# Shaping a minibinder against a Gemmatimonadota protein

The starting design is a 63-residue minibinder against a twin-arginine translocation signal domain-containing protein from Gemmatimonadota.

Target sequence: MPFSRRDFLSSLGVGAVAAANGVPLHGAVTPPEHLVPIAGDWDVSWVDRVKGKAKAVFDSPDIHDGAGMFRAIIWRENYKTIYGTPIDELSSVLVIRHSAIPMVMSDAFWAEYKLGKVEKIKDQQTKKWTEVNPFRVAPAGTPPQWAGYTLEAFLKSGGIILACNMAFGQMVGMVAEKHKLKQDEARTKALEGLIPGVILQPSGVFGVMRAQQAGCSYMVAS

Starting binder: MKEKPDFIVAFQEGMDAFMEANGVDPEKLDLDDKKTAKVYLEGQQDFAEKYKKEFPEDGLYDF

Structure prediction before any mutation:
């Protein structure tokens, strides 16, 4: 994508050059020049999804029984129940970083790398270390009315999940050690274990700060 | 010594009990119904207070 250095030129009539370099699709506002990406390696398209009557970013550095996820979900529920605000008018951004990073990994990854044992999380029915990601979808035995307190339900309802790439390096390291792979090969394999819809960012701190620049209020969420 | 439960499971169990005690069938939870939403919000407060009393060093009660 070419840069648009002309977004800030208010009256010059030079539109074709500036327009060709970054004009968004129908109805969208071109971002300020200092917020136009200069390289295409990191997906920041989620920023355009931060809109509506209320916007919040939930900073989740620790698993803490899924507290960050839970707070991101309950926040939208409380706006709906207290104010009647439609869910699609509420932008909730969950940032999984630091030691919370296992939450964004598939059930197969949790089973293969024994993340239930590593994180000391038990299956509530068997009382053994969980062999699934209990945050991804509702674990077996969850009553139907509570099945929606999960990452996949959050994504399906329009929630945004960002994950710290630096923290994701911990998952890459587990793959490399177990399979005796070089870092690039281990990263390719680890990426196959990422929950679809989770968006890696260069760091979780960038994700948190960029969401605030998009208009989110900030919450320490875990 | 009481073991700390999984927070989300404790929340689910506490909310179900509170809603049943207050005339709301948890399996028919409908947050678009004003009476149900009021009981639901009261249940969140009740759960948080009970969780705080039992696990005061676990900061998850202030959700």
């Amino acid at each position: 994508m070419p840069f648009s250095r002309r977004d800030f030129l208010s009256s010059l009539g030079v539109g074709a050059v500036a327009a060709a370099n970054g004009v968004p699709l129908h109805g969208a506002v071109t971002p300020p020049e200092h917020l136009v990406p200069i390289a295409g390696d990191w997906d920041v398209s989620w920023v355009d999804r931060v809109k509506g009557k209320a916007k919040a970013v939930f900073d989740s550095p620790d698993i803490h029984d899924g507290a960050g996820m839970f707070r991101a979900i309950i926040w939208r529920e409380n706006y709906k129940t207290i104010y009647g605000t439609p869910i699609d008018e509420l932008s909730s951004v969950l940032v999984i970083r630091h030691s919370a990073i296992p939450m964004v990994m598939s059930d197969a990854f949790w089973a293969e790398y024994k993340l239930g044992k590593v994180e000391k999380i038990k299956d509530q029915q068997t009382k053994k270390w969980t062999e699934v990601n209990p945050f991804r979808v509702a674990p077996a035995g969850t009553p139907p009315q509570w099945a929606g307190y999960t990452l996949e339900a959050f994504l399906k309802s329009g929630g945004i999940i960002l994950a710290c790439n630096m923290a994701f390096g911990q998952m890459v390291g587990m793959v490399a050690e177990k399979h005796k792979l070089k870092q690039d090969e281990a990263r390719t394999k680890a990426l196959e274990g990422l929950i679809p819809g989770v968006i890696l960012q260069p760091s979780g701190v960038f994700g948190v700060m960029r969401a605030q620049q998009a208009g989110c209020s900030y919450m320490v969420a875990s | 010594m009481k073991e700390k439960p999984d927070f989300i499971v404790a929340f689910q169990e506490g909310m179900d009990a509170f809603m049943e005690a207050n005339g709301v069938d948890p399996e028919k939870l409908d947050l678009d119904d004003k009476k149900t939403a009021k009981v639901y919000l009261e249940g969140q407060q009740d759960f948080a207070e009970k969780y705080k009393k039992e696990f005061p060093e676990d900061g998850l009660y202030d959700f």

The binder's first helix lies against target Phe70 and Trp146, its second reaches Glu77, Thr81 and Tyr149, and its loops form salt bridges with Asp65, Arg71 and Lys80. Throughout, residues numbered up to 63 are the binder's, and higher numbers are the target's.

All structures and binding outcomes here are computed, with none measured in an assay. Each mutant is made from and compared with the working design, the best so far.

## The aromatic patch and the Arg71 site

Phe11, in the first helix, rests against target Phe70 and Trp146. After F11L, how well does this binder bind?

Prediction: Probably far less well than before. No reliable bound structure emerges. Leucine may be too small to span the two target rings.

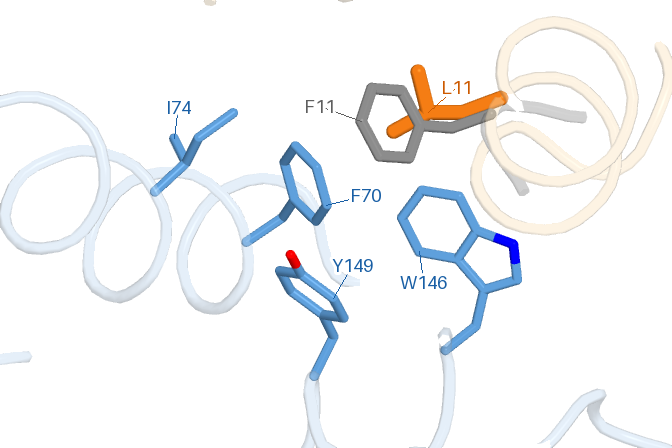
F11L beside Phe70, Ile74, Trp146 and Tyr149, with the old side chain gray, the new one orange and target residues blue. Only one of the repeated predictions is pictured each time, with dashes for its possible hydrogen bonds; only those that persist from model to model count as bonds in the text.

Asp62, in the binder's tail, forms a salt bridge with target Arg71. Does D62V favour or disfavour binding?

Prediction: It disfavours binding. The binder's placement becomes uncertain, perhaps because valine offers arginine no polar side chain.

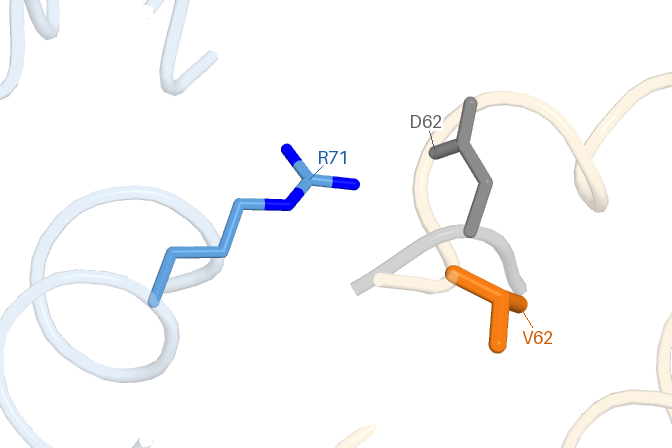
D62V beside target Arg71.

Gln12 in the first helix meets target Trp146. In the tail, Gly59 makes a backbone hydrogen bond to Arg71, and Leu60 lies against His64 and Asp65. Should Q12H/G59P/L60S be considered a gain-of-binding mutant?

Prediction: No, it loses binding. His12 and Pro59 preserve the old contacts, while Ser60 only grazes the target. Lost leucine packing is a plausible cause, though no change is isolated.

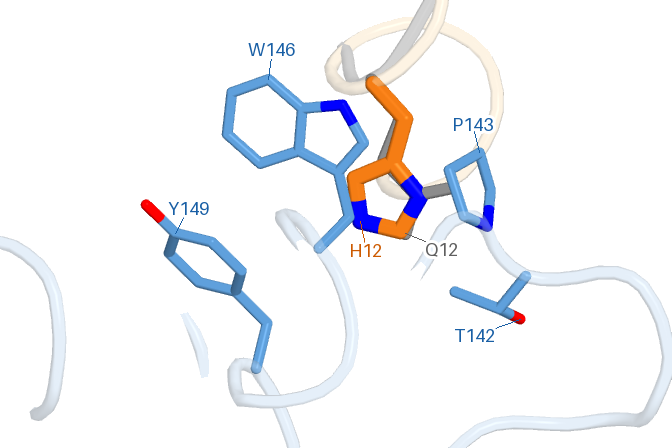
Q12H beside target Thr142, Pro143, Trp146 and Tyr149.

Loop residues Pro26 and Glu27 skim target Gln145, while Asp62 pairs with Arg71. What is the binding outcome of P26Y/E27Q/D62E?

Prediction: An improvement, and all three changes carry forward. Tyr26 and Gln27 remain peripheral, and Glu62 meets Arg71 through a backbone hydrogen bond instead of a salt bridge. Leu31 gains contact with Glu77, and Gln44 hydrogen-bonds to Asn78. That bond also appears in the preceding mutant, so the cause is unclear.

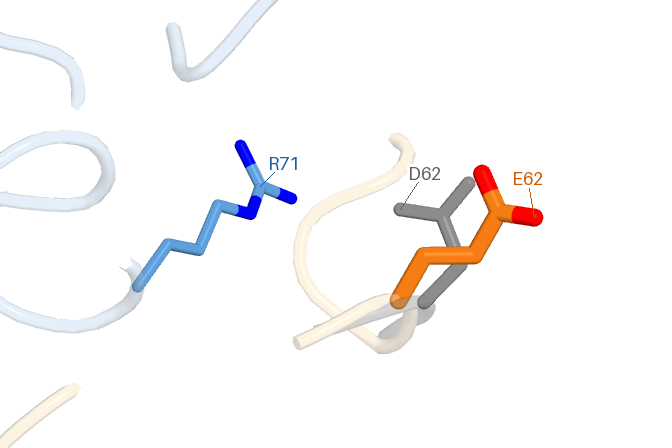
D62E beside target Arg71.

## The central loop and first helix

Val9 touches target Gln124, loop residue Leu29 touches Gln145 and Trp146, and terminal Phe63 touches Phe70. After V9I/L29F/F63R, how well does this binder bind?

Prediction: Probably much less well. No dependable arrangement is found. Charge beside Phe70 or crowding near Trp146 could be responsible.

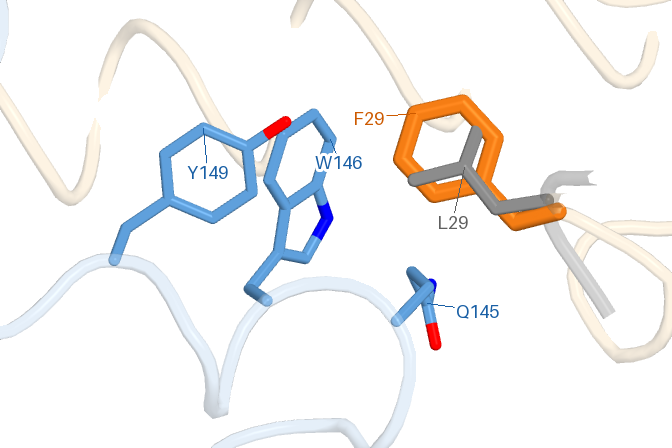
L29F beside target Gln145, Trp146 and Tyr149.

Asp32, in the central loop, forms a salt bridge with target Lys80. Does D32E favour or disfavour binding?

Prediction: It disfavours binding. Glu32 keeps the bridge, so the contacts do not explain the loss.

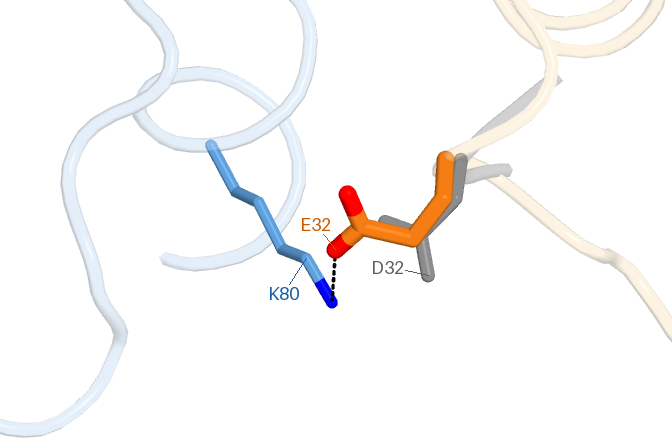
D32E beside target Lys80.

Phe11 sits against target Phe70 and Trp146. Should F11Y be considered a gain-of-binding mutant?

Prediction: No, it loses binding. Tyr11 keeps Phe70 but trades Trp146 for Tyr149, and the bond from Gln44 to Asn78 disappears. Together with the leucine result, this suggests a site suited to a ring without a hydroxyl.

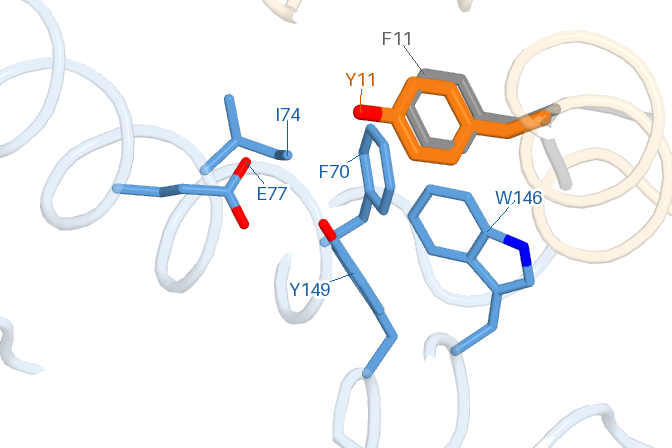
F11Y beside target Phe70, Ile74, Glu77, Trp146 and Tyr149.

Pro5, before the first helix, brushes target Asp65, Gln12 meets Trp146, and Asp32 pairs with Lys80. What is the binding outcome of P5A/Q12M/D32K?

Prediction: A large reduction. The complex cannot be modelled with confidence. Repulsion between Lys32 and Lys80 is a likely contributor, though the other changes may matter.

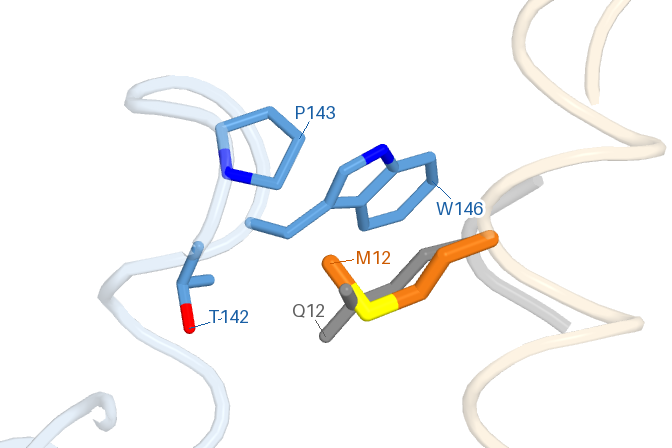
Q12M laid onto the earlier design's pose, beside target Thr142, Pro143 and Trp146.

Phe11 contacts target Phe70 and Trp146, and Gly59 has its backbone bond to Arg71. After F11Y/G59A, how well does this binder bind?

Prediction: Probably far less well. No trustworthy placement emerges. The loss exceeds that of F11Y alone, suggesting that alanine adds harm, possibly by altering the tail's shape.

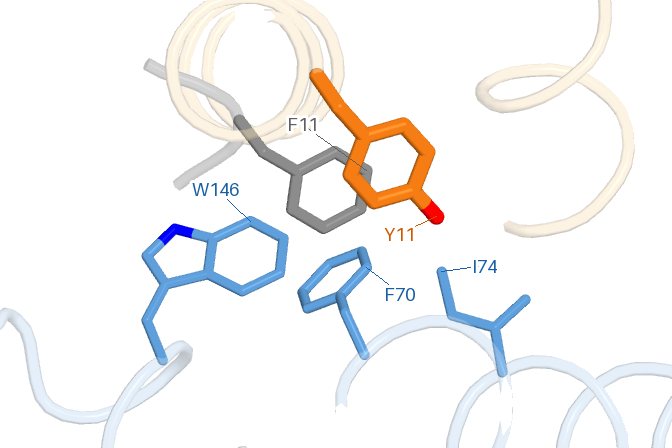
F11Y beside target Phe70, Ile74 and Trp146.

Ile8, in the first helix, only grazes target Asp65, Gly66, Met69 and Phe70. Does I8F favour or disfavour binding?

Prediction: It does neither, and the change is not kept. Phe8 settles against Phe70 and Tyr149, while Tyr26 reaches Trp146 and Phe63 reaches Ile74. Extra contacts alone need not strengthen predicted binding.

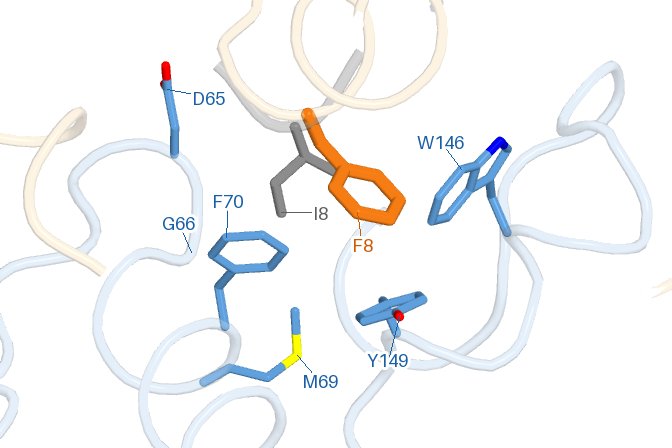
I8F beside target Asp65, Gly66, Met69, Phe70, Trp146 and Tyr149.

## The surroundings of Trp146

Along the first helix, Val9 meets target Gln124 and Gln12 meets Trp146. Should V9Y/Q12M be considered a gain-of-binding mutant?

Prediction: Yes, it gains binding, and both changes join the working design. Tyr9 keeps Gln124, and Met12 touches Thr142 as well as Trp146, although Leu31 leaves Thr81. Flexible, nonpolar methionine may fit this target loop better, but tyrosine could also contribute.

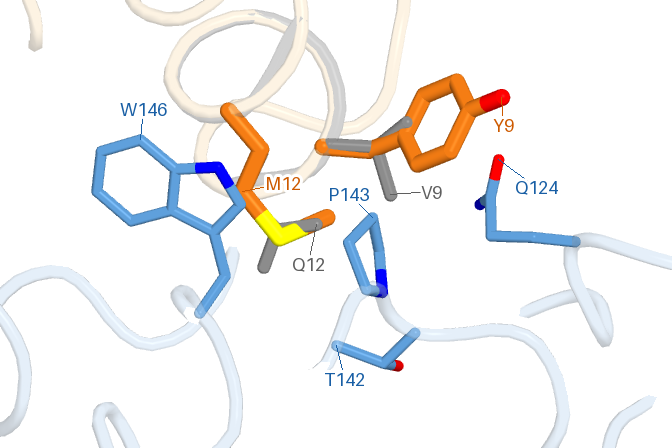
V9Y/Q12M beside target Gln124, Thr142, Pro143 and Trp146.

Met19, further along that helix, leans on target Trp146. What is the binding outcome of M19V?

Prediction: A large reduction. Val19 makes no consistent target contact, Phe11 loses Trp146, and Phe7 loses its backbone bond to Asp65. Short, branched valine probably cannot reach the ring and may unsettle the helix.

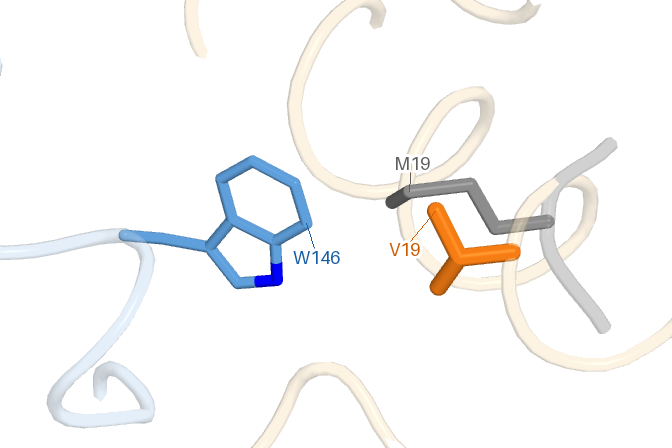
M19V beside target Trp146.

## The flanking loops and the Phe70 face

Loop residues Leu31 and Asp32 meet target Glu77 and Lys80 respectively, and Phe63 rests on Phe70. After L31K/D32N/F63W, how well does this binder bind?

Prediction: Probably much less well. Lys31 finds no steady partner, Asn32 lacks the salt bridge, and both Phe11 and Leu29 lose Trp146. Trp63 touches Phe70 and Ile74, so a loosened central loop seems the likelier cause, though the changes are not separated.

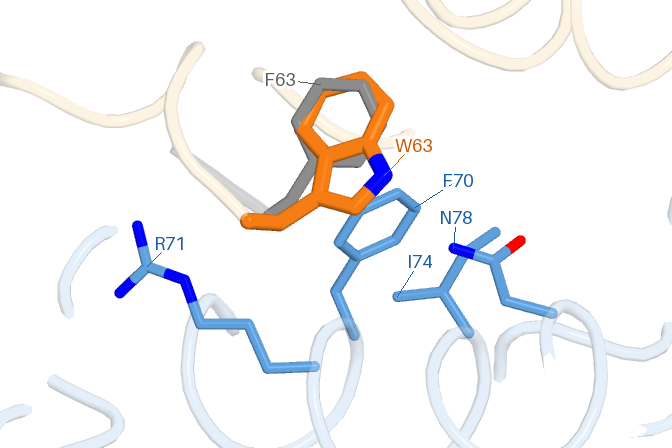
F63W beside target Phe70, Arg71, Ile74 and Asn78.

Gln27 lightly brushes target Gln145, and Leu60 lies against His64. Does Q27W/L60E favour or disfavour binding?

Prediction: It strongly disfavours binding. The bound arrangement is uncertain. Glu60 would replace nonpolar packing with negative charge near Asp65, a possible cause that fits the earlier loss involving Ser60. Trp27 may also play a part.

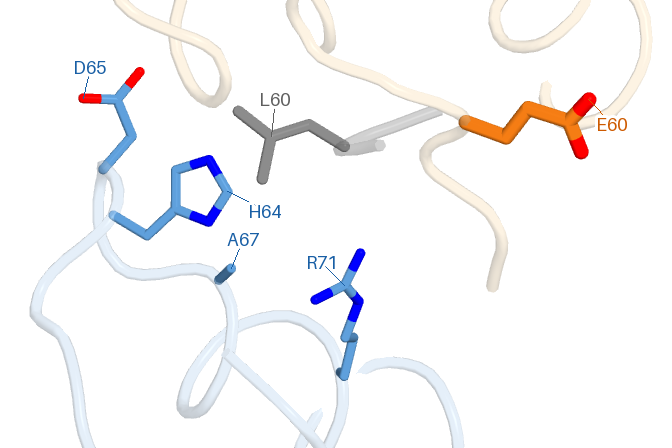
L60E laid onto the earlier design's pose, beside target His64, Asp65, Ala67 and Arg71.

Phe7, in the first helix, contacts target Asp65 and Phe70 and has a backbone bond to Asp65. Phe63 also meets Phe70. Should F7L/F63Y be considered a gain-of-binding mutant?

Prediction: No, it loses a great deal of binding. Leu7 retains Asp65 and Tyr63 shifts to Arg71, but both leave Phe70. The salt bridge from Lys4 to Asp65 and the contact from Met19 to Trp146 also vanish. Uncovering Phe70 may disturb the wider interface.

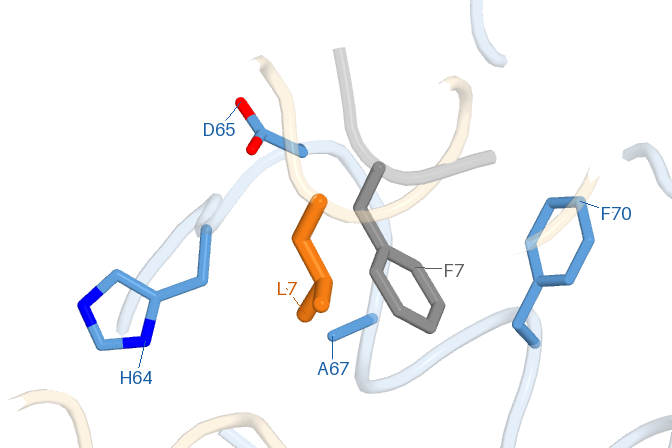
F7L beside target His64, Asp65, Ala67 and Phe70.

In the current working design, Ile8 rests against target Phe70. What is the binding outcome of I8F here?

Prediction: An improvement, and the change is kept. Phe8 reaches Phe70, Trp146 and Tyr149, and Met12 gains Pro143. The same change is neutral without V9Y/Q12M, so those neighbours may help position its ring against Trp146.

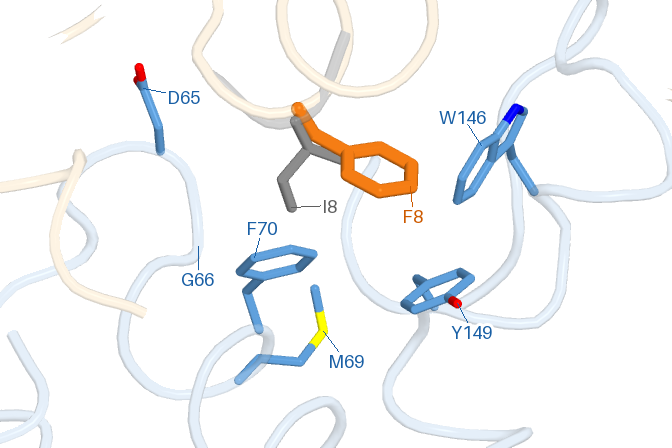
I8F among target Asp65, Gly66, Met69, Phe70, Trp146 and Tyr149.

## The whole interface

The best design carries I8F/V9Y/Q12M/P26Y/E27Q/D62E. It is predicted to bind far better than the start, with a confidently modelled interface.

Final binder: MKEKPDFFYAFMEGMDAFMEANGVDYQKLDLDDKKTAKVYLEGQQDFAEKYKKEFPEDGLYEF

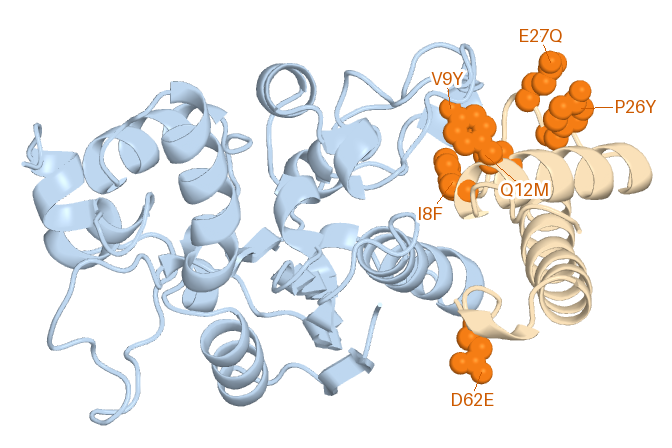
The final complex, with the target pale blue, the binder pale orange and side chains that differ from the start as orange spheres.

The predictions favour broad nonpolar coverage of target Phe70 and Trp146: phenylalanine at binder position 11, a long methionine at 19, and phenylalanine at 8 when Tyr9 and Met12 accompany it. Combined changes also support keeping Phe7, Phe63 and the leucines at 29, 31 and 60, though less directly.

Around that core, they favour aspartate at 32 facing Lys80 and an acidic residue at 62 near Arg71, with Asp16, Tyr40 and Gln44 supplying hydrogen bonds. They disfavour shortening the core side chains, adding a hydroxyl at 11, lengthening Asp32 and, more tentatively, placing polar or charged side chains at 60 or 63.